The target was a DUF1801 domain-containing protein from Bacteroidota, and the binder was a nanobody.

Target sequence, possibly one domain of the full protein: MNEALTGFYFQKTEPQQSCLLALRDIILNCHNSIEETLNYGMPLFTYKGKRLCYLWVDKKTQWPYILIVDGDKISHHALQTGNRARMKILPVDPNTDIQIEIIEEIMELAVSYKK

Starting nanobody, the first baseline, with residues numbered sequentially along the chain: QVQLVESGGGLVQPGGSLRLSCAASGFTLSKYFMGWFRQDPGKEREFVAALGIKTGITAYADSVKGRFTISRDNAKNTLYLQMNNPKPEDTAVYYCARLVSFRFGSPSFTADYWGQGTQVTVSS

Structure prediction before any mutation:
């Protein structure tokens, strides 16, 4: 993890910090070709050089979320579109049980569309 | 068939150390979030520690933070709990678990498979 990414993750307070680091762990595990960088102040995950998703925190709810870049190409009951034209989010309430399998399913779908 | 078998429990003096082991079979331990839980007779089971899959992320209950360390040996398909400076309140049956969900606001994890448990007794 480079210095800029370390700054992003470790400046968060709990429970946001641990939640974001766990989501990071699950995302990076989905495929060996997934790489992480900081883009627009957000962790960006790429698959073979193509943008896959971001991690961010919703200002209103204070919940972490995964922002799926090609959200318009995948369908999953846990994804939310809101007012976005293309991207979808998976919000993660750190005070409820978060199902690891749900995150893995969404990430597998997102990777499959990047070939 | 998935199995988790704990070992290494026993009697330990306060301020000493003990290492628990959890041998996994029927799955690759390093592919799952893994955890340790403990339970006193008549009380609910409580979270102790969790270990992530890829990045080595860990979480600990506040009561054990700085004293206990979770780790694994992928070659042996085995999870460990190193218990340093144990206290009488650490006396419990310790369970290894394969995790399927997590919660960080009140640190807890849920599991689909559990071991049989190993007794740890810290002398008073």
């Amino acid at each position: 993890m480079n210095e800029a990414l370390t700054g992003f993750y470790f400046q968060k307070t709990e429970p946001q910090q641990s939640c974001l680091l766990a989501l990071r762990d699950i995302i990076l595990n989905c495929h060996n070709s997934i790489e992480e960088t900081l883009n627009y102040g957000m962790p960006l995950f790429t698959y073979k050089g193509k943008r896959l998703c971001y991690l961010w925190v919703d200002k209103k709810t204070q919940w972490p979320y995964i922002l799926i870049v090609d959200g318009d190409k995948i369908s999953h009951h846990a994804l939310q579109t809101g007012n976005r034209a293309r991207m979808k989010i998976l919000p993660v309430d750190p005070n409820t049980d978060i199902q690891i399998e749900i995150i893995e399913e969404i990430m597998e779908l997102a990777v499959s569309y990047k070939k | 068939q998935v199995q988790l078998v704990e070992s290494g429990g026993g009697l330990v003096q306060p301020g000493g150390s003990l290492r628990l082991s959890c041998a996994a079979s029927g799955f690759t331990l390093s592919k799952y979030f893994m955890g340790w839980f403990r339970q006193d007779p008549g009380k609910e089971r409580e979270f102790v520690a969790a270990l992530g899959i890829k990045t080595g992320i860990t979480a600990y209950a506040d009561s054990v933070k700085g004293r206990f360390t979770i780790s694994r040996d992928n070659a042996k398909n085995t999870l460990y709990l190193q218990m340093n400076n144990p206290k009488p309140e650490d006396t419990a049956v310790y369970y290894c678990a394969r995790l399927v969900s997590f919660r960080f606001g009140s640190p807890s994890f849920t599991a689909d498979y559990w071991g049989q448990g190993t007794q740890v007794t810290v002398s008073s």

Every statement about binding below was read from predicted structures; nothing was tested at the bench.

## Variant 1: G105I

The first variant carried the swap G105I in CDR3, and it scored far below the baseline, which therefore stayed in place. In the baseline, the backbone of G105 was paired with the backbone of the target's P94. I105 instead lay against the target's E14 and P15, and the neighbouring F104 also lost its backbone pairing with P94. R103 and S108 picked up new hydrogen bonds, to the backbone of N95 and to D97. A plausible reading is that the bulkier side chain displaced the loop, at a cost the new contacts did not repay.

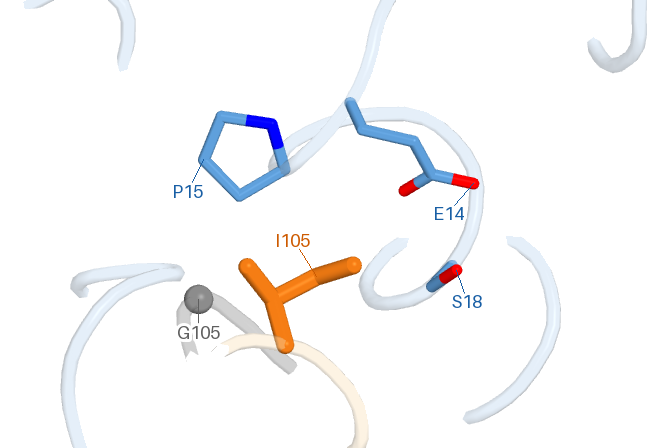
Close-up of G105I near target residues E14, P15 and S18, with the old side chain in gray, the new one in orange and the target's residues in blue; the old binder is laid onto the new pose. Dashes in these pictures mark polar contacts in a single prediction; the text follows the consensus of the predictions, so the two can differ.

## Variant 2: R103K

The swap R103K, also in CDR3, sent computed binding down by a large margin, and the baseline was kept. R103 had rested against the target's N95, T96 and D97 and formed a salt bridge with D97. K103 still touched N95 and T96, but its contact with D97 was gone, salt bridge included. Both side chains are positively charged, so charge alone was probably not enough at this position.

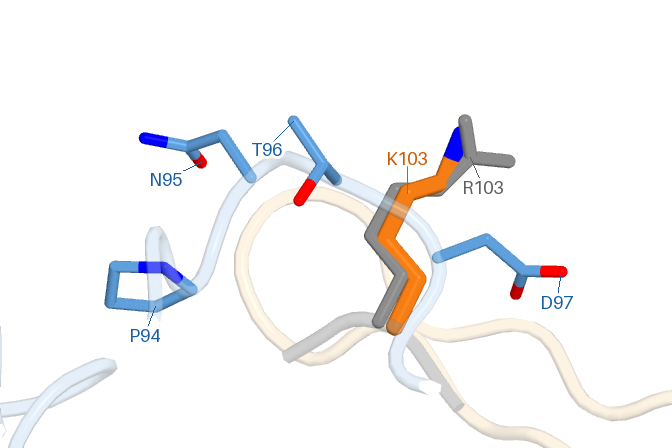
Close-up of R103K with target residues P94, N95, T96 and D97.

## Variant 3: F33Y and S101F

This variant joined F33Y in CDR1 to S101F in CDR3. It scored far below the baseline, which was retained. F33 had sat against the target's D25, I26 and I100, while S101 had touched Q99. The variant's predicted structure was too uncertain to show what replaced those contacts. Tyrosine adds a polar hydroxyl where phenylalanine met two isoleucines, and phenylalanine is much larger than serine; either change might have hurt, and the pair cannot be separated.

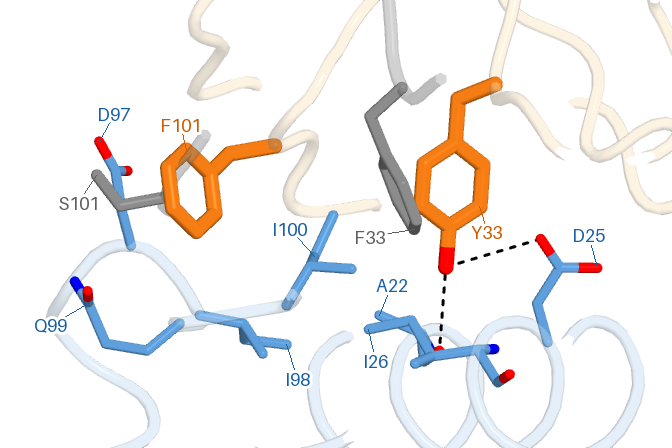
Close-up of F33Y and S101F around target residues D25, I26, Q99 and I100.

## Variant 4: R103H and F104Y

Two adjacent CDR3 swaps, R103H and F104Y, came next, and together they took computed binding far down, leaving the baseline unchanged. R103 had supplied the salt bridge to the target's D97. F104 had covered S18, C19 and A22 and paired through its backbone with P94. No trustworthy placement emerged for H103 or Y104. Histidine is a weaker partner for an acidic residue than arginine, which may have contributed, but the share of each swap remains unknown.

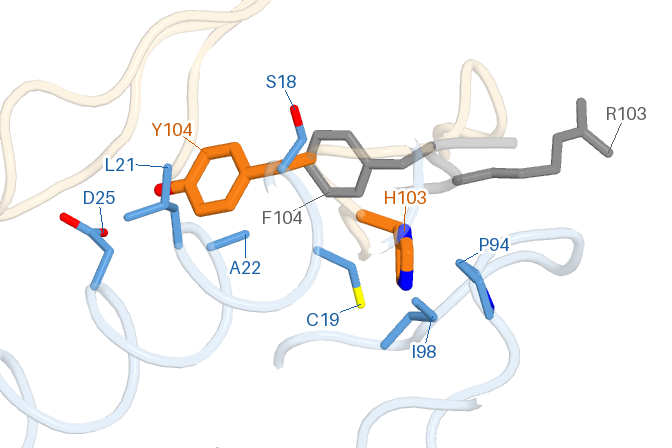
Close-up of R103H and F104Y, laid onto the earlier design's pose, near target residues S18, C19, A22 and P94.

## Variant 5: G105N

With G105N, position 105 received a small polar side chain, and the variant scored far below the baseline, which again stood. The backbone pairing between G105 and the target's P94 disappeared, and N105 lay against P15 instead. Asparagine's polar group found no hydrogen bond in the model, so contact with a proline was probably a poor exchange for the lost pairing.

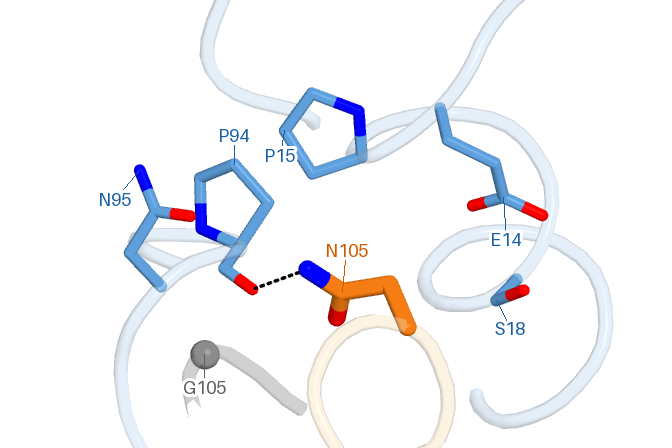
Close-up of G105N beside target residues E14, P15, S18 and P94, with the old binder laid onto the new pose.

## Variant 6: G52K

G52K placed a long, charged side chain in CDR2, and computed binding fell by a large margin; the baseline did not change. G52 had only grazed the target's D25. Lysine's positive charge might have been expected to suit that aspartate, yet the model gave no dependable position for K52. The contacts do not explain the drop, though the sheer size of lysine compared with glycine may have been the difficulty.

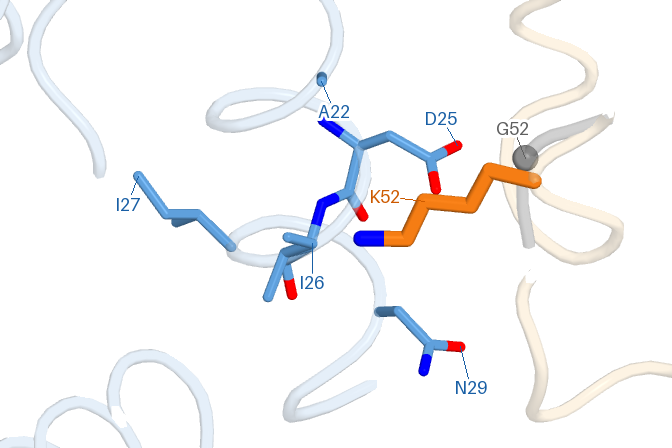
Close-up of G52K, laid onto the earlier design's pose, near target residues A22, D25, I26 and N29.

## Variant 7: L99I and G105D

Here L99I and G105D, both in CDR3, were combined, and the variant scored far below the baseline, so neither was carried forward. Position 99 made only slight contact with the target's I100 before and after. At 105, the backbone pairing with P94 gave way to contact between D105 and P15. F104 lost its own pairing with P94, and R103 lost its salt bridge with D97, although it gained a hydrogen bond to the backbone of N95. An added negative charge near the target's E14 may have been unfavourable, but the two swaps were not tested apart.

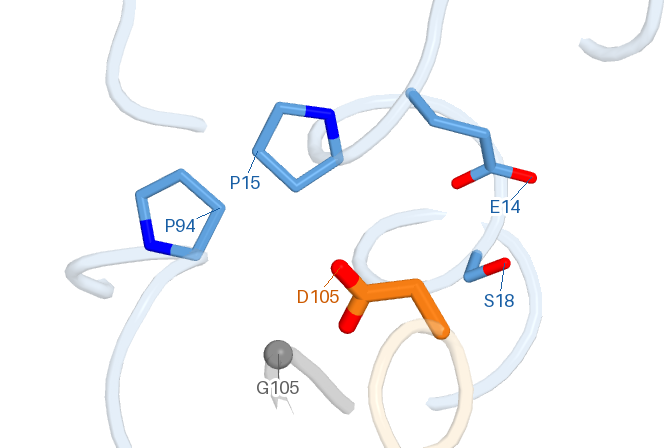
Close-up of G105D with target residues E14, P15, S18 and P94, the old binder laid onto the new pose.

## Variant 8: F102W

The single swap F102W in CDR3 drove computed binding far down, and the baseline held. F102 had nestled among the target's A22, I98, I100 and I103, with its backbone paired to that of I98. The prediction could not settle on a position for W102. Tryptophan is nonpolar enough for these neighbours but larger than phenylalanine, so lack of room is a reasonable inference.

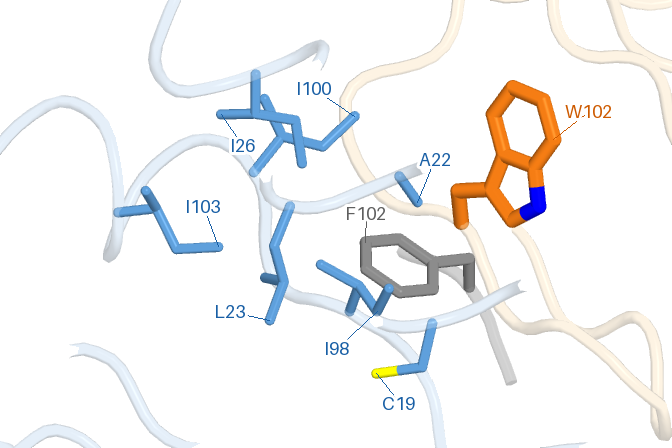
Close-up of F102W surrounded by target residues A22, I98, I100 and I103.

## Variant 9: R103N

R103N brought a short, uncharged polar side chain to CDR3, and the variant scored above the baseline, replacing it. The salt bridge with the target's D97 was lost, but N103 still touched T96 and D97, and its side chain formed hydrogen bonds to the backbone of P94 and T96. S108 also gained a hydrogen bond to D97, while F104 gave up its contacts with S18 and C19. The likely advantage is that asparagine, compact and polar, could bond with the target's backbone, which K103 had not done.

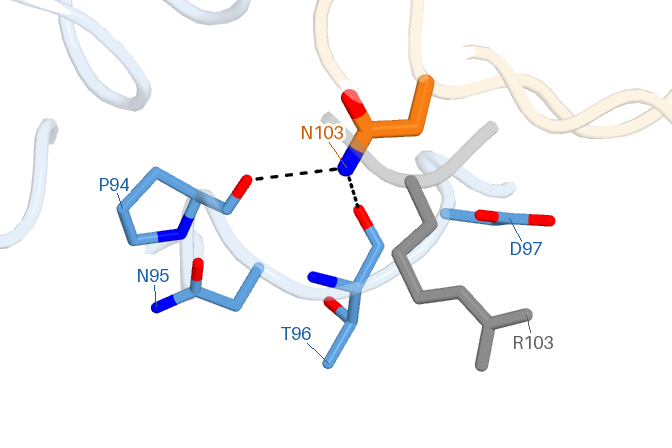
Close-up of R103N with target residues P94, N95, T96 and D97.

## Variant 10: T55I and G105P

Built on the N103 baseline, this variant paired T55I in CDR2 with G105P in CDR3. Computed binding went far down, and the baseline was kept. T55 had been bonded to the target's D25 through both its backbone and its side chain; G105 now only brushed E14 and S18. Neither replacement was placed reliably. Isoleucine cannot form the side-chain hydrogen bond that threonine made, a probable loss, though G105P may have contributed as well.

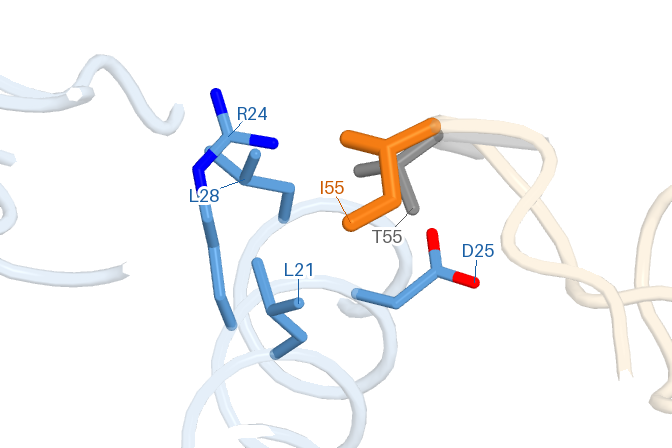
Close-up of T55I with target residues L21, R24, D25 and L28.

## Variant 11: G105Y

G105Y put a large aromatic side chain at position 105, and the variant scored far below the baseline, which was unchanged. Y105 made broader contact with the target's E14 and P15 than glycine had, and K54 regained its contact with N29. Nothing in the listed contacts accounts for so large a drop. It shows only that added surface contact did not raise the score in this setting.

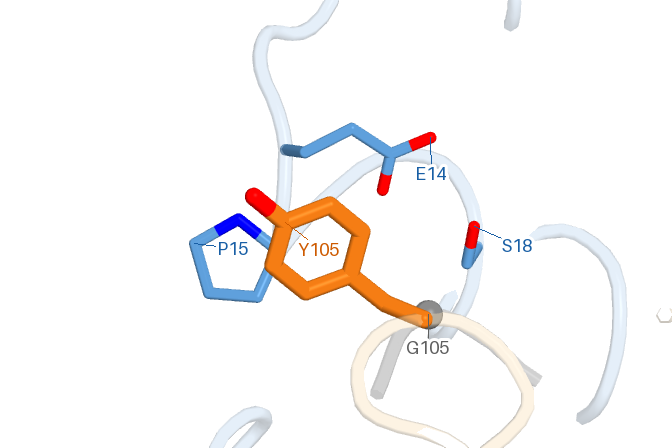
Close-up of G105Y against target residues E14, P15 and S18.

## Variant 12: I53R and N103R

I53R in CDR2 and N103R in CDR3 were introduced together, and they scored far below the baseline, so N103 and I53 both stayed. R53 formed modelled salt bridges with the target's D25 and E104, and R103 restored the one with D97. What vanished were the hydrogen bonds from N103 to the backbone of P94 and T96. New charge pairs evidently did not compensate in the prediction, but the contacts leave the reason open and the swaps unseparated.

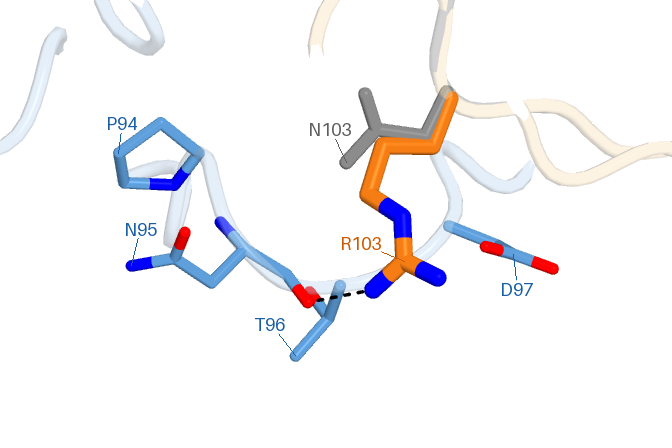
Close-up of N103R with target residues P94, N95, T96 and D97.

## Variant 13: F104W

F104W enlarged an aromatic residue in CDR3 and scored below the baseline, a plain drop rather than a large one; the baseline remained. F104 had made slight contact with the target's S18 and A22. W104 sat more fully on S18 and bonded to it through its backbone. Elsewhere, F102 lost its contact with I26, and S108 its hydrogen bond to D97. The larger ring may have disturbed its neighbours by more than it gained.

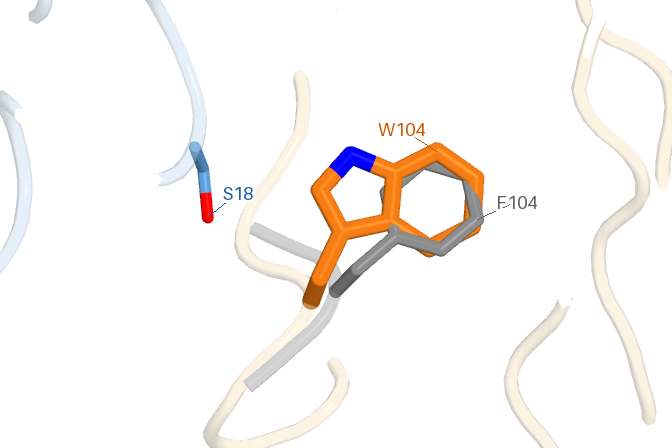
Close-up of F104W beside target residue S18, with the old binder laid onto the new pose.

## Variant 14: N103Y

Replacing asparagine with a bulky aromatic, N103Y sent computed binding far down, and N103 was retained. N103 had bonded to the backbone of the target's P94 and T96 while touching T96 and D97. Y103 had no well-defined position in the model. Tyrosine is polar at its tip but much larger than asparagine, so it probably could not take over the same compact role.

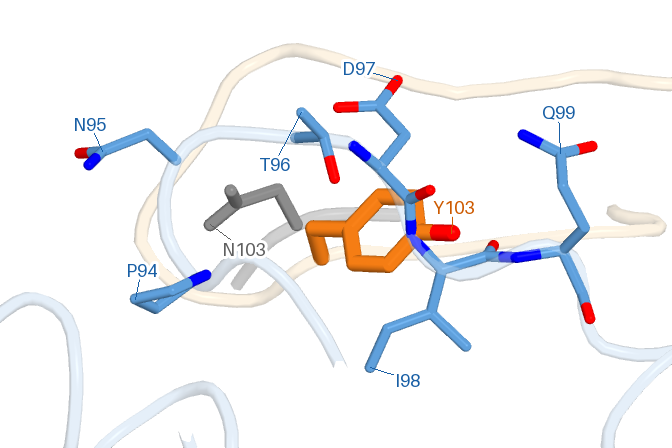
Close-up of N103Y, laid onto the earlier design's pose, near target residues P94, N95, T96 and D97.

## Variant 15: F102I and G105Y

F102I was combined with G105Y, both in CDR3, and this variant scored above the baseline and took its place. I102 kept the backbone pairing with the target's I98 and its contact with I100, while Y105 lay against E14 and P15. N103 lost its hydrogen bond to the backbone of P94. Since G105Y alone had scored far lower, the gain depended on F102I, either by itself or in partnership with Y105. A smaller nonpolar side chain at 102 may have left the loop room to accommodate the tyrosine.

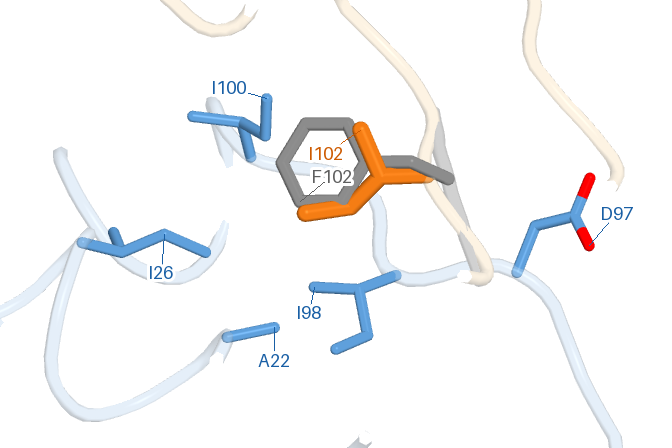
Close-up of F102I with target residues A22, I26, I98 and I100.

## Variant 16: I53P

I53P in CDR2 raised computed binding above the baseline, and P53 was adopted. The backbone hydrogen bond from position 53 to the target's D25 was lost, but P53 still rested on D25 and N29. K54 regained contact with N29, and I57 reached A22 and D25. Against that, T55 no longer touched L21, and S101 lost its hydrogen bond to Q99. Proline's compact nonpolar side chain evidently suited the spot, though the mixed contacts do not settle why it scored higher.

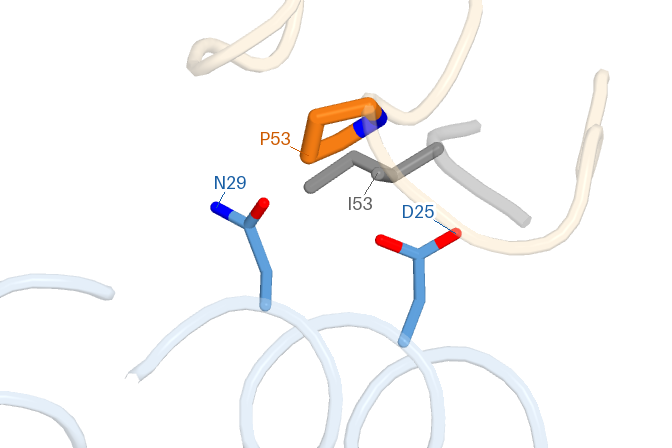
Close-up of I53P with target residues D25 and N29.

The best design overall was this last one, carrying I53P, F102I, R103N and G105Y, and it scored far above the starting nanobody: QVQLVESGGGLVQPGGSLRLSCAASGFTLSKYFMGWFRQDPGKEREFVAALGPKTGITAYADSVKGRFTISRDNAKNTLYLQMNNPKPEDTAVYYCARLVSINFYSPSFTADYWGQGTQVTVSS

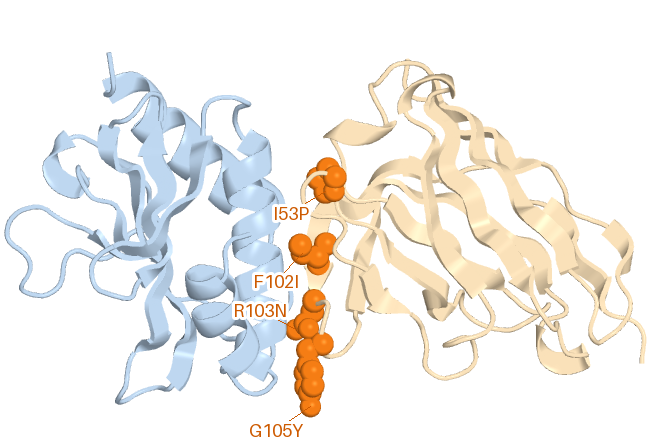
The whole final complex, with the target in pale blue, the binder in pale orange and the side chains that differ from the start as orange spheres.

## What this target wants from a binder

The predictions favor CDR1 and CDR2 gathered around the target's D25 and N29. F33 supplies an aromatic face for D25, I26 and I100, K54 and T55 bond to D25, and a compact nonpolar residue suits position 53. Glycine is favored at 52 over lysine. The value of T55 and F33 is less certain, because each was changed only alongside another residue.

In CDR3, V100 and position 102 pair through their backbones with the target's I100 and I98. Position 102 favors a modest nonpolar side chain: tryptophan scored far lower, while isoleucine was tested only with Y105. Position 103 favors a short polar side chain that can bond to the target's backbone. Asparagine outscored arginine there, and lysine and tyrosine each scored far lower, so a charge facing D97 is no guarantee of stronger predicted binding.

Position 105 depends on its surroundings. Tyrosine over E14 and P15 was favored with I102 but not with F102, and isoleucine and asparagine fared poorly in the starting loop. Phenylalanine is the safer choice at 104. Above all, the predictions caution against judging a swap by the contacts or salt bridges it adds, since several variants gained them and still scored far lower.